# Tuning a minibinder against dodecin

The target is dodecin from the Parcubacteria group, or possibly one domain of it. Its binding site runs along the edge of a β-strand and takes in the following turn, the next strand and the start of a helix.

Target sequence: MAIIKIKEILGTSPNSFDEALQNAVSHACTEKQNVTGADILRQTVAIEEGKITEYKVDVKVAYLWEK

Starting minibinder, 90 residues: SDLLPSEDELLPSVVLSDEQKRRLRRVLREMGATLEMEGNRYTITAELISQEAMRRVAEAFRRVLIAARRGRAAFERAMEALREVARRAQ

Here is the predicted structure of the unmutated complex.
Amino acid sequence: MAIIKIKEILGTSPNSFDEALQNAVSHACTEKQNVTGADILRQTVAIEEGKITEYKVDVKVAYLWEK
Amino acid sequence: SDLLPSEDELLPSVVLSDEQKRRLRRVLREMGATLEMEGNRYTITAELISQEAMRRVAEAFRRVLIAARRGRAAFERAMEALREVARRAQ
């Protein structure tokens, strides 16, 4: 019997939302087998001294768990 | 002797009036975003907005902060630009 499990991961990057997302997905793929999807919940930027210093993506990652 | 301002008052920490802060929070909330302010660090979080729209909002917000250091007229122009970007962030 297979179960879909959900893990929420906060990906971050100093460079872009795309890199932040890729960092979260790559991390999930190294920890879990059968990652089947990702849902972006929210996006965050941090601004200091007039510059964007951080991009964050909060992601729910779905994976197939068996046994 | 002169004492340095507190760390929260160091440049480029912009002195925004309470009214200006309320306007910024309101504009962002109207587009579904949350603004947090902690010293000279600002974070904008949104749930239902594209990465491109979020990038544009962040850039427009950055320009408001820069403009606030230049004076009220610059702030008002940058605020109007932010409102337009936020309105189009759909």

All structures and binding effects described here are computed, and experiments would be needed to confirm them.

The binder's second strand pairs with the target's edge: binder Y42, I44 and A46 form backbone hydrogen bonds with target I47, V45 and Q43, respectively. At either end, binder R41 forms salt bridges with target E48 and E54, and binder E47 with target R42. The binder's second helix lies across target F17, V45, I47 and G50. Each variant is compared with the reference, meaning the best design so far.

## 1. T45G

This swap is predicted to be neutral, so the starting design remains the reference. In the binder's pairing strand, T45 rests against target R42 and hydrogen-bonds to target T44, whereas glycine only grazes them. A new hydrogen bond from binder T34 to target R42 may offset the loss.

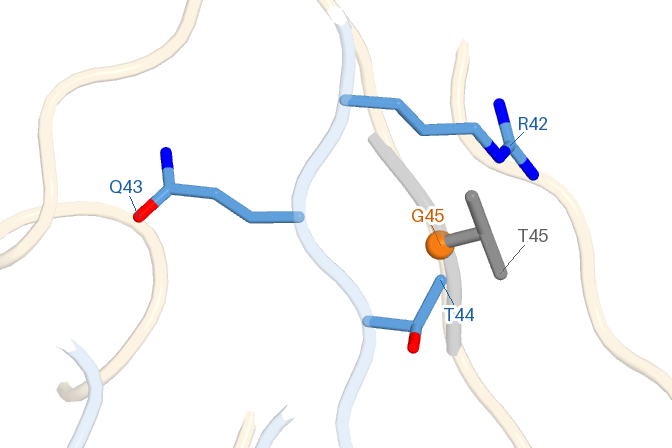
T45G near target R42, Q43 and T44, with the old side chain gray, the new one orange and target residues blue. In every panel, a dashed line is a polar contact in that particular model; the discussion ignores those that don't recur across predictions.

## 2. A46H

Predicted affinity is lower with A46H, and the swap is dropped. Both residues make the same backbone hydrogen bond to target Q43, so the contacts do not explain the decline. Histidine may simply be too bulky for this strand position.

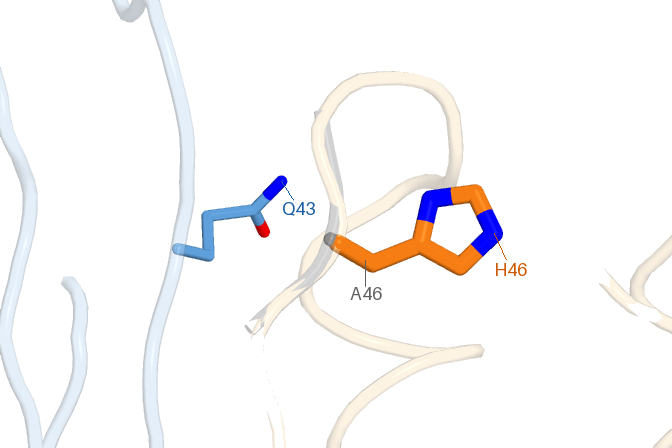
A46H beside target Q43.

## 3. I44Y/A46I/F61N

This variant is expected to be a much weaker binder and is set aside. In the reference, binder I44 and A46 pair with target V45 and Q43, while helix residue F61 covers target I47. The variant cannot be placed reliably on the target. Enlarging two strand residues while making a hydrophobic helix residue polar may disrupt packing, but no single swap can be blamed.

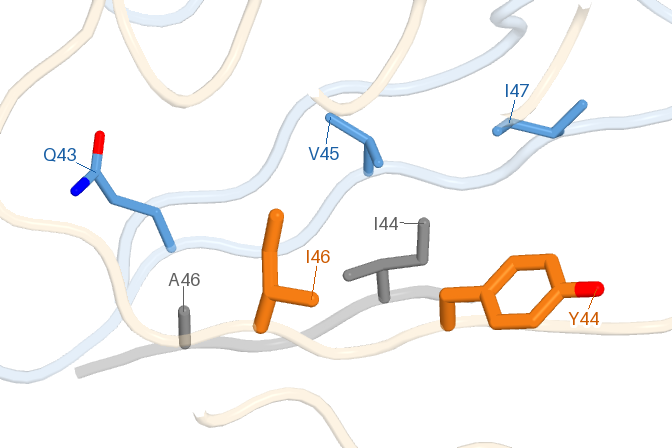
I44Y and A46I laid onto the earlier design's pose, with target Q43, V45 and I47.

## 4. I44W

On its own, I44W is predicted to be strongly deleterious, so isoleucine stays. Binder I44 both pairs with and nestles against target V45; with tryptophan, no dependable binding pose emerges. Together with the tyrosine variant, this suggests there is little room here for a large aromatic ring.

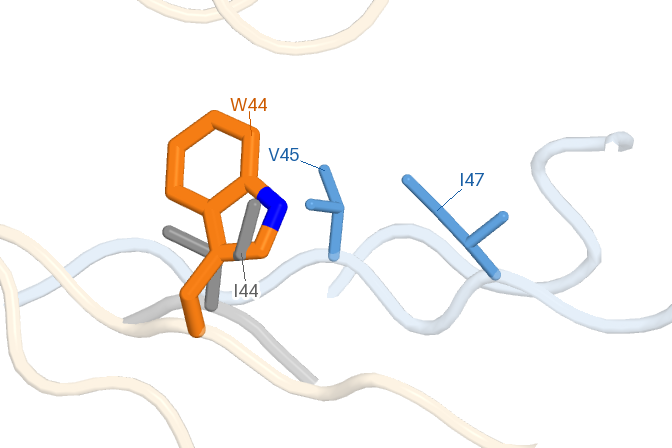
I44W with target V45 and I47.

## 5. S50T

Predicted affinity is essentially unchanged by S50T, which is not kept. Serine and threonine in this binder loop both merely brush target Q43. Binder R62 picks up a contact with target I47, without evident benefit.

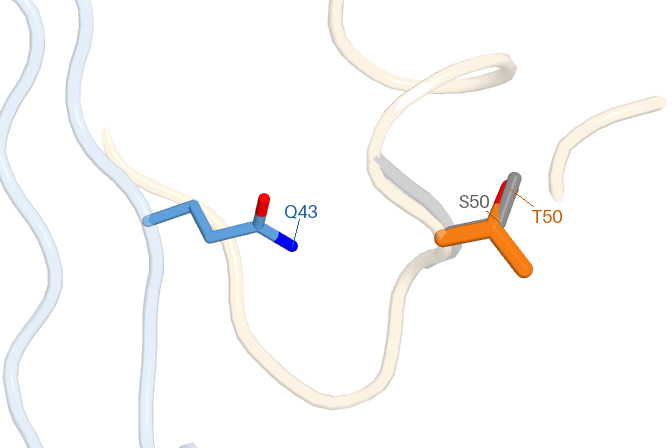
S50T next to target Q43.

## 6. R55E

R55E is predicted to be beneficial and gives a new reference. Arginine in the binder's second helix hardly reaches target F17, while glutamate hydrogen-bonds to target Y55. A carboxylate is a good acceptor for a tyrosine hydroxyl, which plausibly explains the gain.

Other contacts shift too. Binder I44 packs against target I47 instead of V45, and binder T45 and I49 settle against target T44 and Q43. Binder E47 loses its salt bridge to target R42, and binder A58 its contact with target V45.

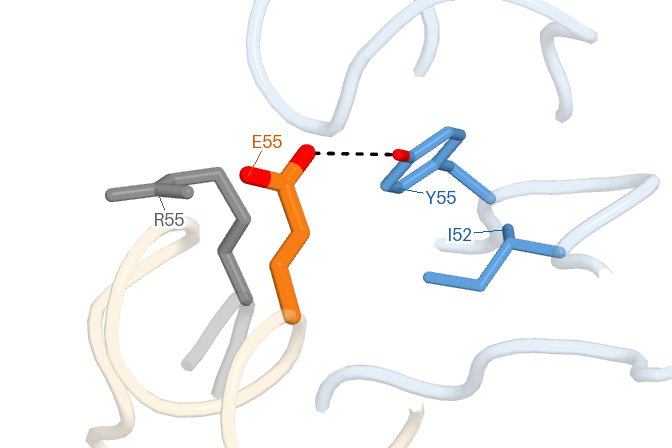
R55E with target I52 and Y55.

## 7. L48E/R56E/R62M

Predicted affinity is higher, and all three swaps enter the reference. Binder R62 touches only target G50, whereas M62 lies across target I47, G50 and K51. A flexible, uncharged side chain should suit a patch combining a hydrophobic residue with a lysine.

In the binder loop, E48 makes a backbone hydrogen bond to target Q43, which leucine only skimmed. Helix position 56 has no lasting target contact before or after. Binder I44 and T45 lose their packing on target I47 and T44. Methionine is an appealing explanation, but this variant does not isolate it.

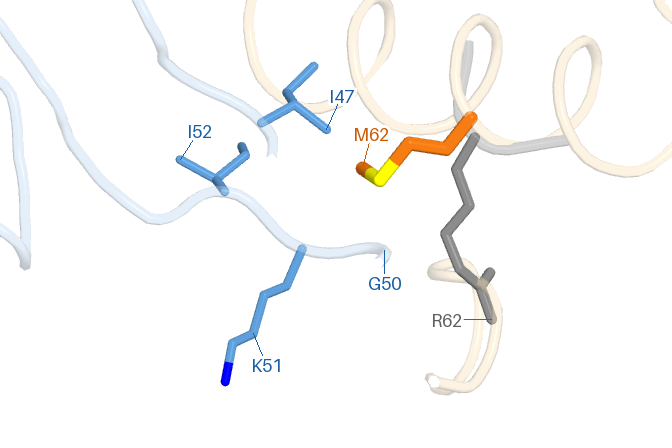
R62M with target I47, G50, K51 and I52.

## 8. Y42F/Q51P/M62R

The combination is predicted to be strongly deleterious and is discarded. Binder F42 preserves the backbone pairing with target I47. Binder Q51 contacts target S16, F17 and Y55 and hydrogen-bonds to the F17 backbone; proline retains only the F17 packing. Binder R62 gains a hydrogen bond to target G50 but loses target K51.

The hydrogen bonds from binder E55 to target Y55 and from binder E48 to target Q43 also vanish. Although some contacts form elsewhere, these losses suggest that the loop and helix sit less well.

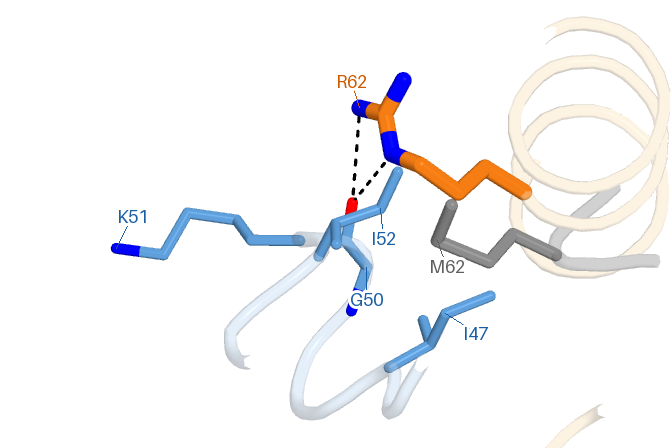
M62R beside target I47, G50, K51 and I52.

## 9. E47S/I49L/E55R

Predicted affinity is much lower, and the reference stands. In the binder loop, S47 gains contact with target R42, while L49 keeps its backbone bond to target Q43 but loses isoleucine's packing there. Arginine at binder position 55 abandons target Y55, and binder Q51 loses its hydrogen bond to target F17. Reversing R55E probably contributes, though the loop swaps may also matter.

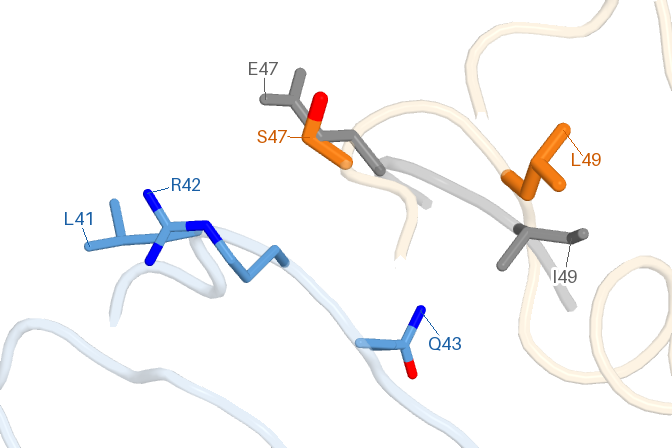
E47S and I49L with target L41, R42 and Q43.

## 10. P5A/S13P/M62R

This design is expected to be a weaker binder and is not carried forward. Binder loop positions 5 and 13 make no persistent target contact in either form. Arginine at position 62 hydrogen-bonds to the target G50 backbone but gives up methionine's packing on target I47 and K51. That trade is a likely cause, although the proline changes could affect the binder's fold.

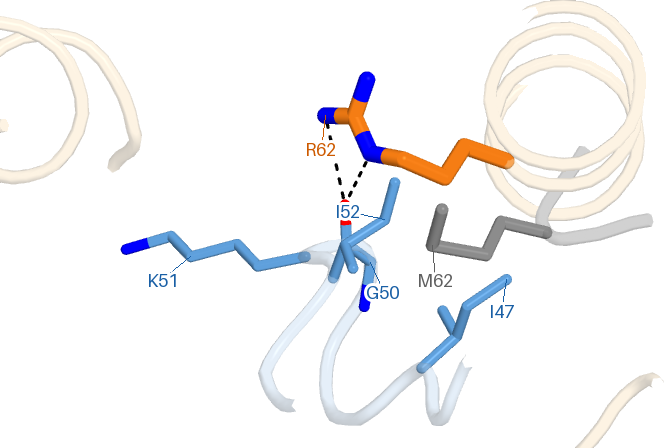
M62R near target I47, G50, K51 and I52.

## 11. I49A/Q51P/M62R

With these swaps, predicted affinity is far lower, and none is kept. Binder A49 holds the backbone bond to target Q43 but no longer packs against it. Binder P51 touches target F17 and Q43 but lacks glutamine's amide and its hydrogen bond, and binder R62 again loses target K51. As in variant 8, the salt bridge from binder E47 to target R42 returns without rescuing the design. The individual costs cannot be separated.

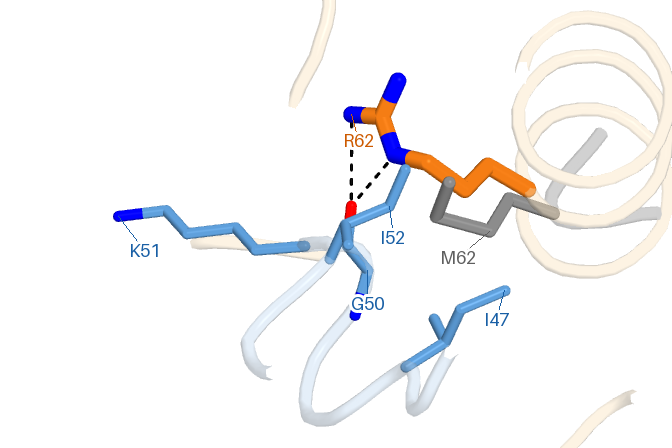
M62R shown with target I47, G50, K51 and I52.

## 12. R41G/I44L/Q51R

A much weaker binder is expected here, so the reference is unchanged. Glycine removes the side chain with which binder R41 bridges to target E48 and E54. Leucine alters the shape of the strand residue paired with target V45, and arginine replaces the glutamine fitted against target S16, F17 and Y55. The modelled pose is too uncertain to show which change matters most.

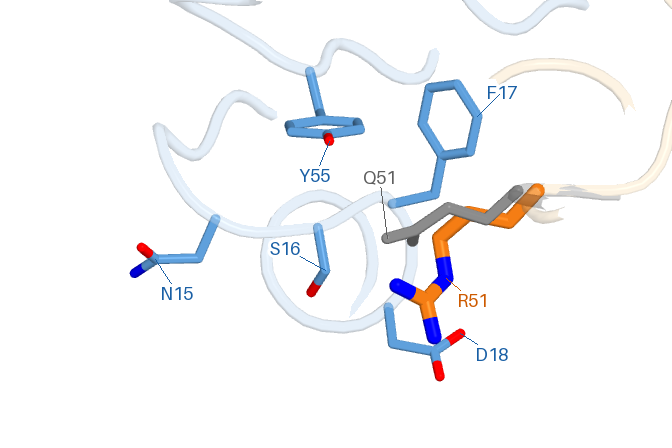
Q51R laid onto the earlier design's pose, with target N15, S16, F17, D18 and Y55.

## 13. E48P

E48P is predicted to be neutral and is not adopted. This binder loop residue exchanges its backbone hydrogen bond to target Q43 for packing against target I40 and L41, while binder I49 stops packing on Q43. The new nonpolar contacts may roughly balance the losses.

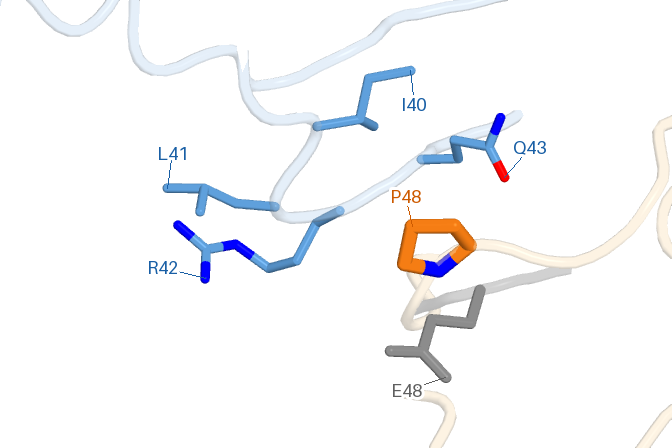
E48P with target I40, L41, R42 and Q43.

## 14. E47F

Predicted affinity is much lower with E47F, so glutamate stays. Binder E47 makes only glancing contact with target L41, R42 and Q43. Phenylalanine lies against R42, but further along the strand binder T43 loses its packing on target T44 and A46. The ring may disturb the strand's fit, or a negative charge near R42 may help even without a steady salt bridge.

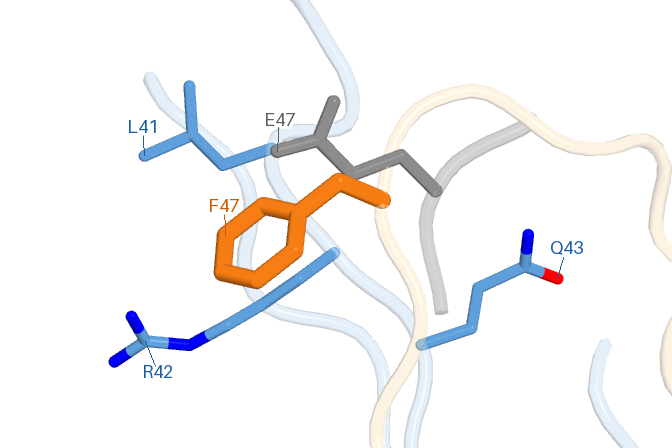
E47F beside target L41, R42 and Q43.

## 15. T45R

This strand swap is predicted to be deleterious and is dropped. Arginine touches target R42 and T44, but loses threonine's hydrogen bond to T44 and brings a positive charge close to R42. Since glycine also lost that bond and was tolerated in the starting design, charge repulsion or bulk is the likelier cause.

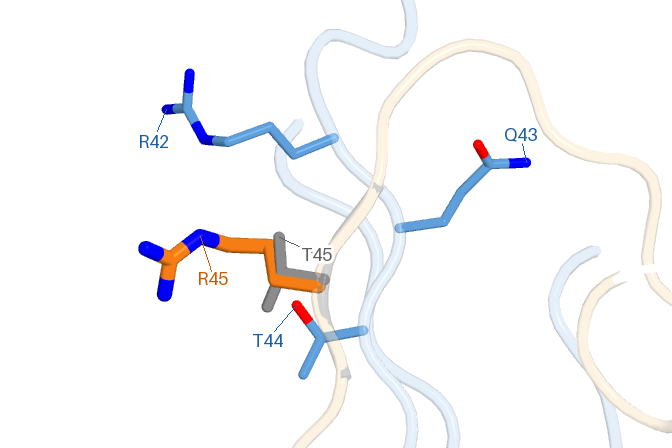
T45R with target R42, Q43 and T44.

## 16. E48R

Predicted affinity is about the same with E48R, and the reference is retained. Arginine at this binder position makes the same backbone hydrogen bond to target Q43 as glutamate. Because that bond uses the main chain, the side chain's charge appears to matter little.

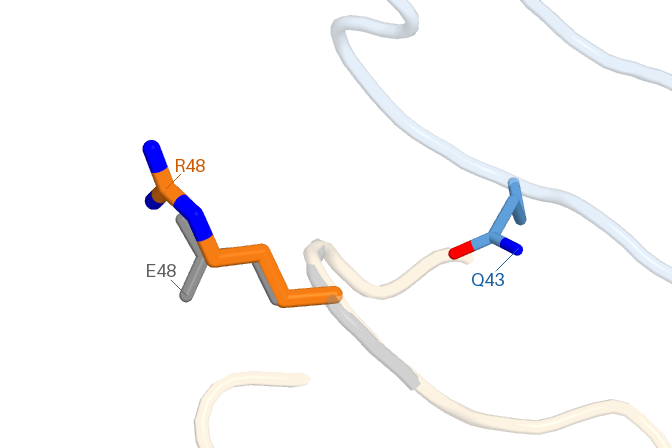
E48R next to target Q43.

## The final design

The best design is variant 7, carrying L48E/R55E/R56E/R62M relative to the start. Its predicted affinity is much higher than that of the starting design, and its interface is modelled with confidence.

Final sequence: SDLLPSEDELLPSVVLSDEQKRRLRRVLREMGATLEMEGNRYTITAEEISQEAMEEVAEAFMRVLIAARRGRAAFERAMEALREVARRAQ

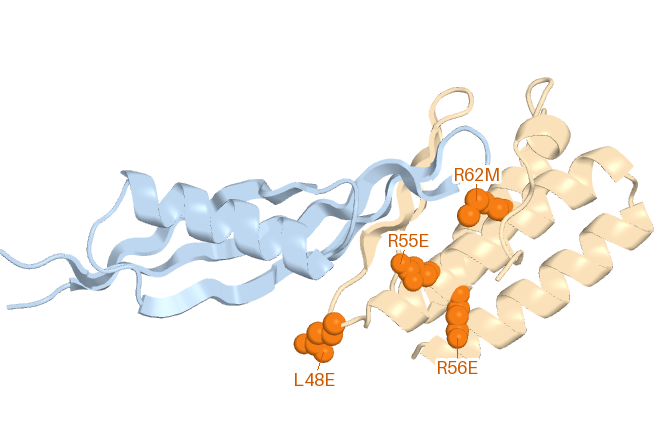
The final complex, with the target pale blue, the binder pale orange and side chains that differ from the start as orange spheres.

## What this target wants from a binder

The predictions favor a strand that pairs through binder positions 42, 44 and 46 with target I47, V45 and Q43. Isoleucine at 44 and alanine at 46 suit it, while large rings there are disfavored. Binder R41 complements target E48 and E54, although it was never changed alone. Near target R42, the predictions favor a small, uncharged residue at binder position 45 and glutamate at 47, and argue against arginine and phenylalanine, respectively.

On the binder's helix, they favor glutamine at 51 against target F17, glutamate at 55 to hydrogen-bond with target Y55, and hydrophobic side chains at 54, 58, 61 and 62 to cover target F17, V45, I52 and I47. E55 has the most direct support; the preferences for Q51 over proline or arginine and for M62 over arginine rest on combined swaps. In the binder loop, I49 is worth keeping against target Q43, also on combined evidence, while positions 48 and 50 appear tolerant of change.